# Reading a minibinder's interface with DCC

Our starting design was a 64-residue, three-helix minibinder that lay across the strands and loops of a fibronectin type-III domain from the human netrin receptor DCC.

The target domain: APKDLTVITREGKPRAVIVSWQPPLEANGKITAYILFYTLDKNIPIDDWIMETISGDRLTHQIMDLNLDTMYYFRIQARNSKGVGPLSDPILFRTLKV

The starting binder: PNFGLSAETARQARRIGELAIRSGNLEWLRTVFQELADMADTEREREGYQRHFEMFKKEFLAAQ

The two are predicted to dock like this:
Amino acid sequence: APKDLTVITREGKPRAVIVSWQPPLEANGKITAYILFYTLDKNIPIDDWIMETISGDRLTHQIMDLNLDTMYYFRIQARNSKGVGPLSDPILFRTLKV
Amino acid sequence: PNFGLSAETARQARRIGELAIRSGNLEWLRTVFQELADMADTEREREGYQRHFEMFKKEFLAAQ
Repeated sequence: APKDLTVITREGKPRAVIVSWQPPLEANGKITAYILFYTLDKNIPIDDWIMETISGDRLTHQIMDLNLDTMYYFRIQARNSKGVGPLSDPILFRTLKV
Repeated sequence: PNFGLSAETARQARRIGELAIRSGNLEWLRTVFQELADMADTEREREGYQRHFEMFKKEFLAAQ
């Protein structure tokens, strides 16, 4: 799984965050994409989380239009030509209160 | 130091710098801070990320 998933606030944009991560230690081939999942309800299946696909050349991604003062859960996985790797453990981030 | 970023953003940037040093991953440090600087809306914000990168790069190289 990708490592060190971290969420950063956007300066001046309280409804936006930037997510960053390291590539997984065991990258079985070239990483072609990352798949980021997030939700405000940890009790739903991963298939129902919001999903965004990011180029494998990137190690950050901006998410906009989040709810303020809201706890979000994030997970990420890497994809190579042979398939997808394991999901990271979820991390929590509370967006800013305006 | 915050280098012109808000305290919250600066704390998060320092967290990334600390993780890069612990993992020994200078290329991740470089890539992430470059991407953050590229997303910045103001010169103050851009310089803030660049100065954090230079600070942690010096610390990284000193730890070798």

I'll label target residues as DCC's; all others belong to the binder. On the first helix, Gln12 rested against DCC Ile8 and hydrogen-bonded to DCC Thr9. On the second, Trp28 bonded to the backbone of DCC Trp21, Leu36 covered DCC Ile8 and Ile18, and Glu35 engaged DCC Arg58 through Thr60. Further along, Asp41 and Glu45 formed salt bridges with DCC Arg10.

Every structure and outcome here came from computer prediction, with nothing measured at the bench. Each candidate was made from, and compared with, the best design so far, which I'll call the parent sequence.

## The second helix

The first candidate, p.Trp28Asn + p.Glu35Phe, ranked far worse. Asn28 hydrogen-bonded to DCC Gln22 but lacked tryptophan's hold on DCC Trp21. Phe35 still touched DCC Thr60, yet its ring could replace neither glutamate's hydrogen bonds nor its salt bridge to DCC Arg58. Either swap could have done the damage.

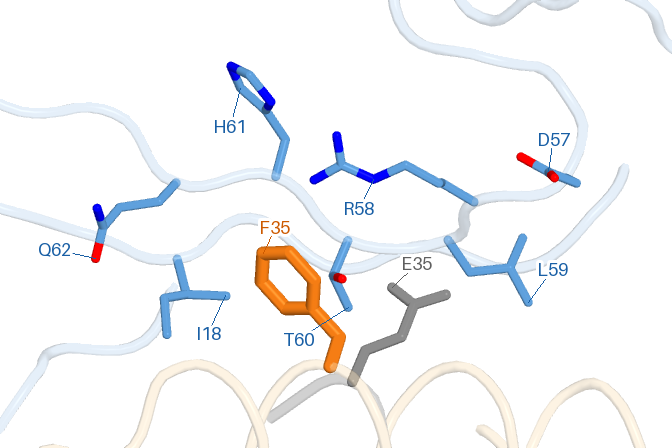
The p.Glu35Phe swap, with the old side chain in gray, the new one in orange, and DCC residues including Arg58, Leu59 and Thr60 in blue. In every panel, a dashed line is a polar contact in that particular model; only those that persist from model to model count as bonds in the text.

With p.Gln12Val + p.Glu35Gln, predicted binding was weaker. Val12 kept contact with DCC Ile8 but could not hydrogen-bond to DCC Thr9 as glutamine had. Gln35 preserved the bonds to DCC Leu59 and Thr60 while giving up the salt bridge, so each helix lost polar interactions.

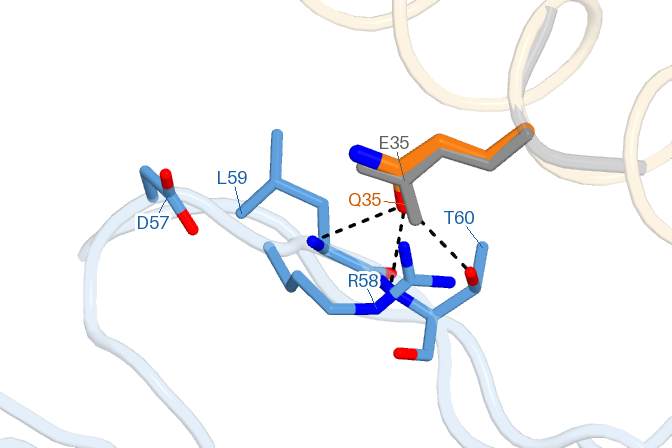
The p.Glu35Gln swap beside DCC Asp57 through Thr60.

Next, p.Leu36Met + p.Met39Leu ranked about level with the parent sequence. Met36 covered DCC Ile8 and Ile18 as before, and Leu39 kept both the packing on DCC Ile18 and the backbone bond to DCC Arg10. This patch apparently tolerated similar hydrophobic side chains. Ties like this one were not carried forward.

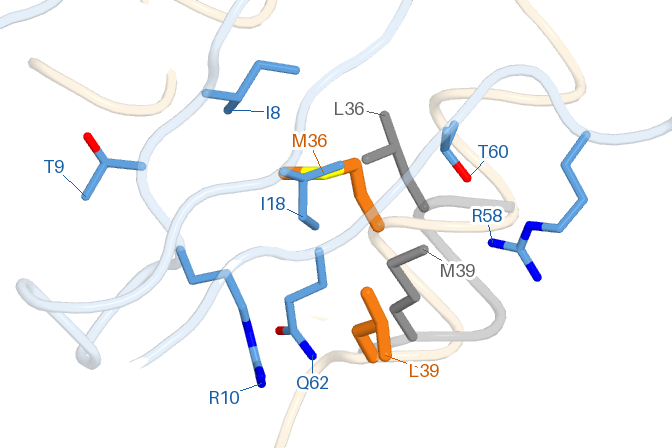
The p.Leu36Met + p.Met39Leu swaps near DCC Ile8, Arg10 and Ile18.

Adding a charge with p.Met39Arg left predicted affinity essentially unchanged. Arginine retained methionine's contacts and hydrogen-bonded to DCC Thr60, but it also approached the positive DCC Arg58, and Glu35 lost some contacts. The gains and costs may have cancelled.

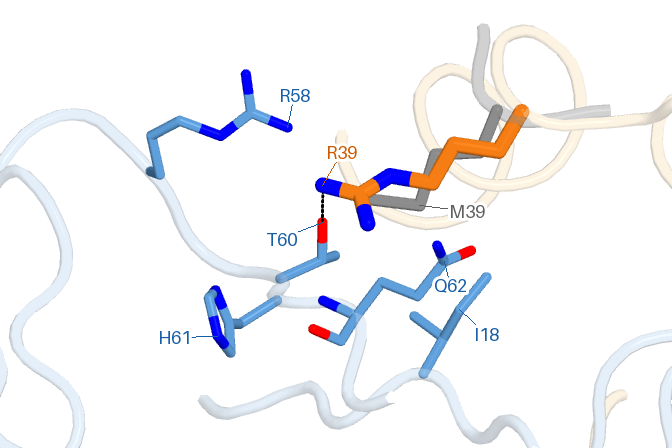
The p.Met39Arg swap among DCC Ile18, Arg58 and Thr60.

The charge reversal p.Arg30Glu made no real difference to the ranking. Neither side chain stayed in contact with DCC, which probably explains the indifference.

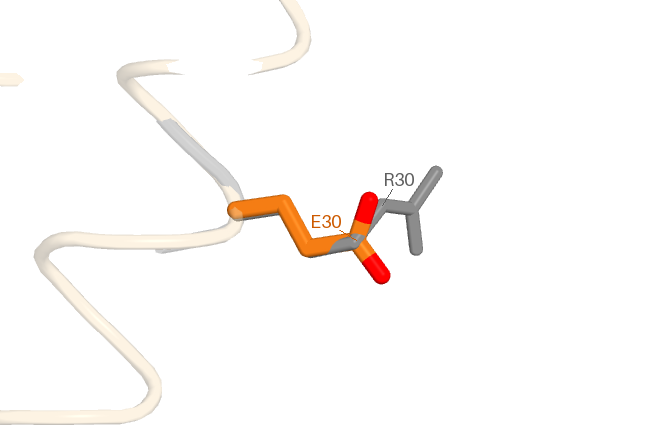
The p.Arg30Glu swap, with no DCC residue near enough to draw.

The candidate p.Glu35Lys + p.Leu36His was a poorer predicted binder. Lys35 lost glutamate's hydrogen bonds and set a positive charge beside DCC Arg58. His36 still touched DCC Ile8 and Ile18, though with a more polar group than leucine. Charge repulsion was a plausible cause, but I can't separate it from the histidine's effect.

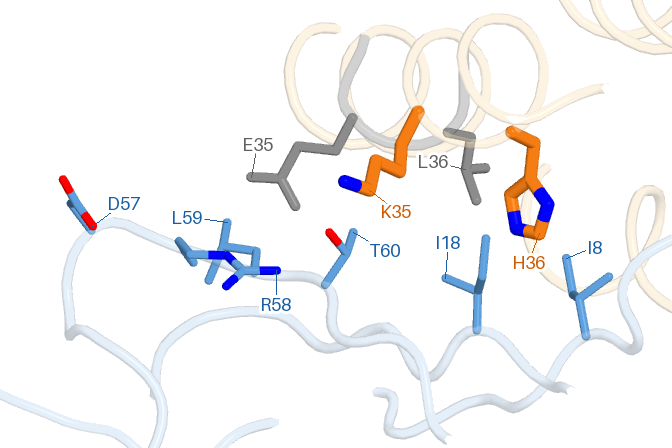
The p.Glu35Lys + p.Leu36His swaps with DCC Ile8, Ile18, Arg58 and Thr60.

## Around DCC Ile8, Thr9 and Ile18

Predicted affinity was lower for p.Gln12His + p.Asn25Phe. His12 reached only DCC Ile8, abandoning the bonds to DCC Thr9. In the loop after the first helix, Phe25 traded a hydrogen bond to DCC Gln22 for packing against DCC Pro23, which seemingly did not make up for the losses.

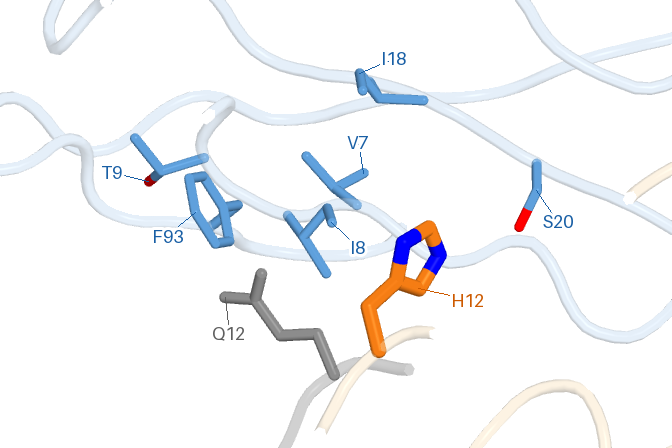
The p.Gln12His swap near DCC Ile8, Thr9 and Phe93.

The pair p.Gln12Lys + p.Tyr49Gln ranked worse. Lysine, although long and polar, did not reproduce glutamine's bonds to DCC Thr9, perhaps because an amide can both donate and accept hydrogen bonds. Tyr49 had only grazed DCC Ile8 and Thr9, and Gln49 made no lasting contact.

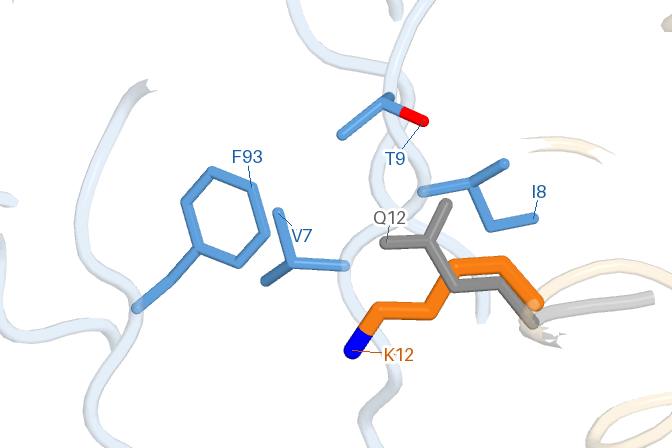
The p.Gln12Lys swap beside DCC Val7, Ile8, Thr9 and Phe93.

For p.Met39Leu + p.Arg51Tyr, predicted binding stayed about the same. Leu39 again preserved the contacts with DCC Arg10 and Ile18, while position 51 remained off the interface. The bond from position 39 to DCC Arg10 used the binder's backbone, which may be why different side chains served.

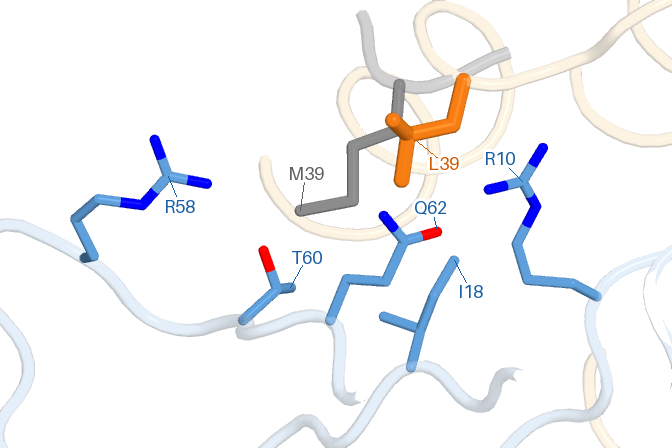
The p.Met39Leu swap near DCC Arg10, Ile18 and Gln62.

Together, p.Gln12Ile + p.Ser23Ala were predicted to weaken binding. Ile12 kept only the contact with DCC Ile8, and Ala23 lacked the hydroxyl that had bonded to DCC Gln22. Notice the pattern: every replacement for Gln12 lost its hold on DCC Thr9 and ranked worse, although each came with a second swap.

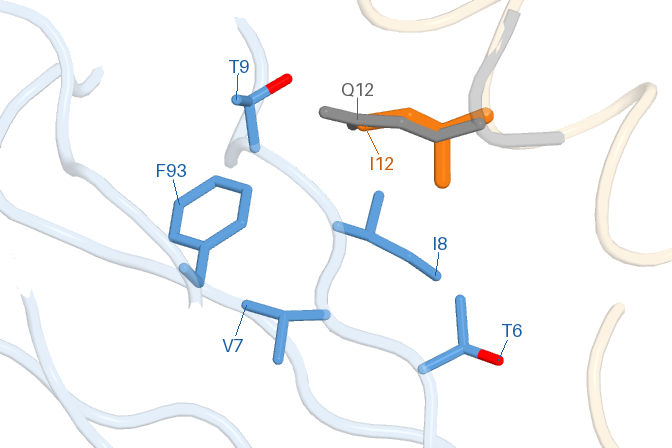
The p.Gln12Ile swap alongside DCC Thr6 through Thr9.

## Near DCC Glu11 and the binder's opening loop

The single swap p.Thr9Val ranked better and became the parent sequence. The binder's threonine had hydrogen-bonded to DCC Thr9 and Glu11; valine, similar in shape with a methyl in place of the hydroxyl, packed against both. Glu8 also gained contact with DCC Leu96, and Gln12 with DCC Phe93, while Ile16 left DCC Ile8. Nonpolar packing apparently suited this spot better than the hydroxyl's bonds.

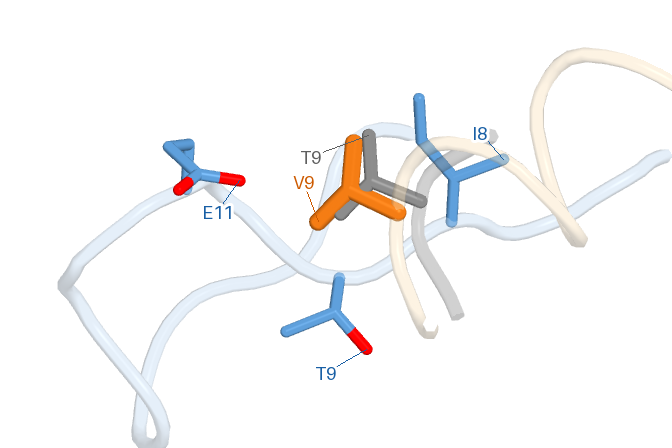
The p.Thr9Val swap facing DCC Ile8, Thr9 and Glu11.

On that background, p.Phe3Tyr gave weaker predicted binding. Neither ring made a steady contact with the target. Nearby Leu5 lost its packing against DCC Glu11, but the contacts did not reveal why an added hydroxyl should matter.

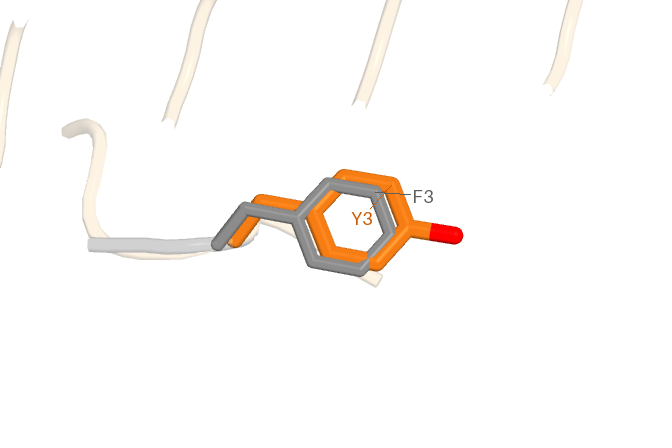
The p.Phe3Tyr swap, with no DCC residue within drawing range.

Then p.Val9Arg + p.Glu45Tyr proved a much poorer predicted binder. Arg9 made new hydrogen bonds to DCC Thr9 and Arg10, but Tyr45 forfeited the salt bridge to DCC Arg10, and both Leu5 and Ser6 let go of DCC Glu11. The lost charge pair, a disturbed opening loop, or both may have outweighed the new bonds.

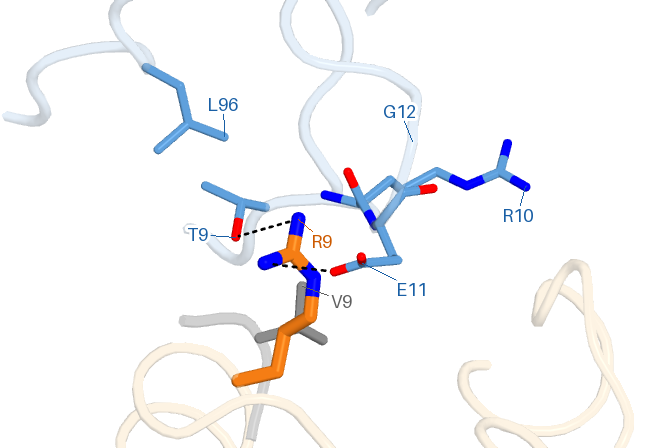
The p.Val9Arg swap near DCC Thr9, Arg10 and Glu11.

## The DCC loops bearing Asp4 and Arg58

Predicted affinity was far lower with p.Ser23Tyr + p.Glu35Gln. Tyr23 leaned on DCC Asp4 instead of bonding to DCC Gln22, and Gln35 again lost the salt bridge to DCC Arg58. Val9 and Gln12 also shed some packing. Every candidate without Glu35 had ranked worse, suggesting that its charge mattered, though it was never changed alone.

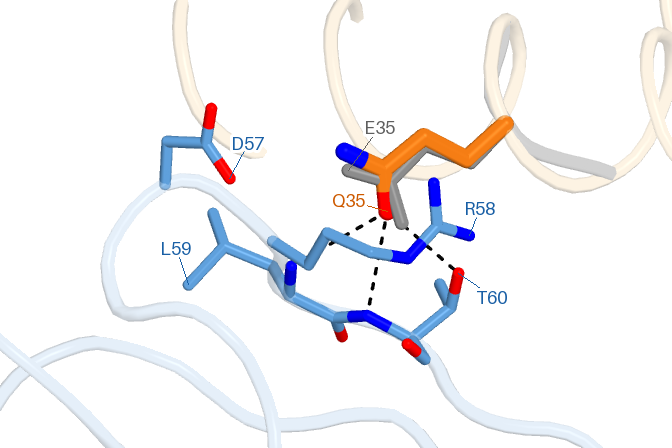
The p.Glu35Gln swap next to DCC Arg58, Leu59 and Thr60.

The pair p.Asn2His + p.Asp38Glu was predicted to strengthen binding, and both swaps joined the parent sequence. Position 2 made no steady contact in either form. Asp38 had made none either, but glutamate, one methylene longer, formed a salt bridge with DCC Arg58. That extra reach was the likeliest explanation, although a contribution from His2 could not be excluded.

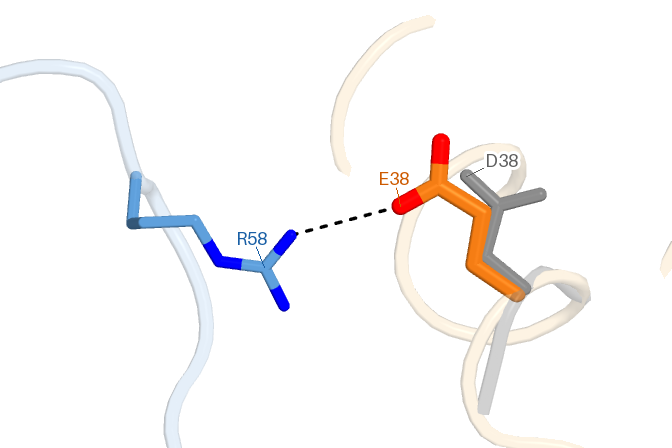
The p.Asp38Glu swap with DCC Arg58.

With p.Ala13Leu + p.Leu19Phe, predicted binding was stronger, and both were kept. Leu13 only brushed DCC Ile8, as alanine had, and Phe19 lay against DCC Asp4 like the leucine before it. Relative to the parent sequence, Ile16 gained packing on DCC Thr6 while Val32 lost it on DCC Ser20. Larger side chains may have settled the helix differently, but the contacts offered no clear explanation.

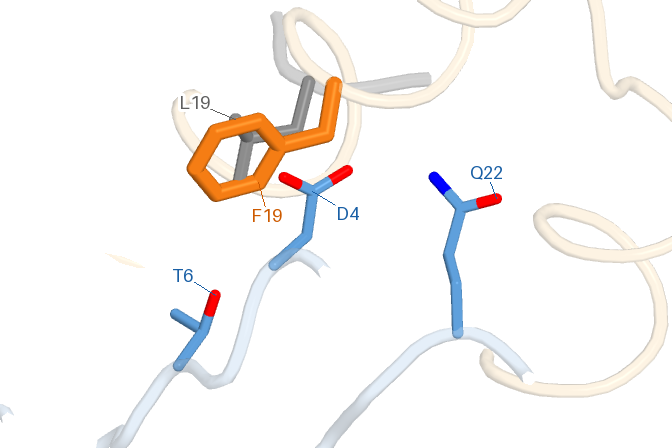
The p.Leu19Phe swap near DCC Asp4, Thr6 and Gln22.

The candidate p.Arg11Lys + p.Thr31Lys ranked about the same and was set aside. Position 11 stayed off the interface. Lys31 kept threonine's contact with DCC Leu59 and added a hydrogen bond to the backbone of DCC Asp57, a reminder that an extra bond need not improve a design.

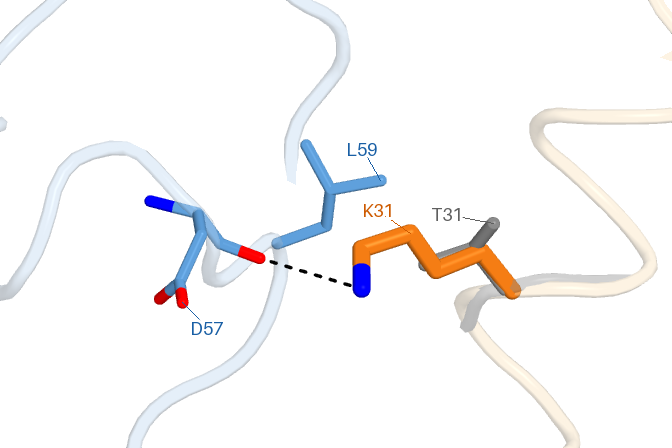
The p.Thr31Lys swap beside DCC Asp57 and Leu59.

## The whole interface

The best design carried p.Asn2His + p.Thr9Val + p.Ala13Leu + p.Leu19Phe + p.Asp38Glu. It ranked far better than the start, and its interface was predicted with confidence.

Its sequence: PHFGLSAEVARQLRRIGEFAIRSGNLEWLRTVFQELAEMADTEREREGYQRHFEMFKKEFLAAQ

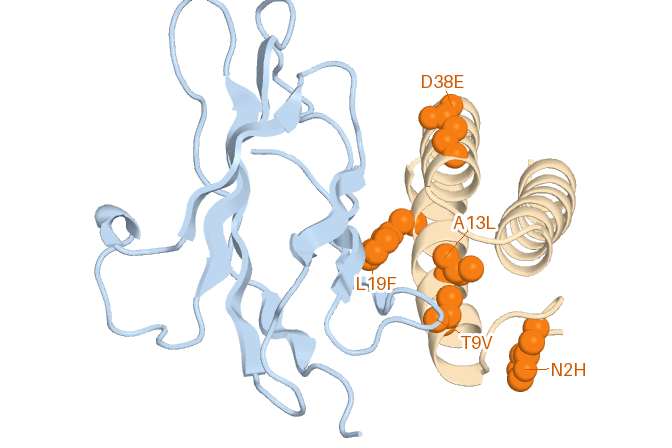
The final complex, with DCC in pale blue, the binder in pale orange, and side chains that differ from the start as orange spheres.

So what did this surface ask of a binder? The predictions favored acidic side chains facing its basic loops: Glu35 and Glu38 at DCC Arg58, and Glu45 at DCC Arg10, alongside the unvaried Asp41. They also favored designs that kept hydrogen bonds from Gln12 to DCC Thr9, Ser23 to DCC Gln22, and Trp28 to DCC Trp21, although that evidence came from paired swaps.

Among the nonpolar positions, they favored a small, branched valine at 9 and, taken together, the bulkier Leu13 and Phe19. Leucine or methionine was tolerated at 36 and 39, over DCC's isoleucines, as was arginine at 39. The changes to avoid, by these predictions, were neutralizing or reversing the acidic contacts, replacing Gln12, trading hydrogen bonds to DCC Gln22 for aromatic bulk, and putting tyrosine in place of Phe3.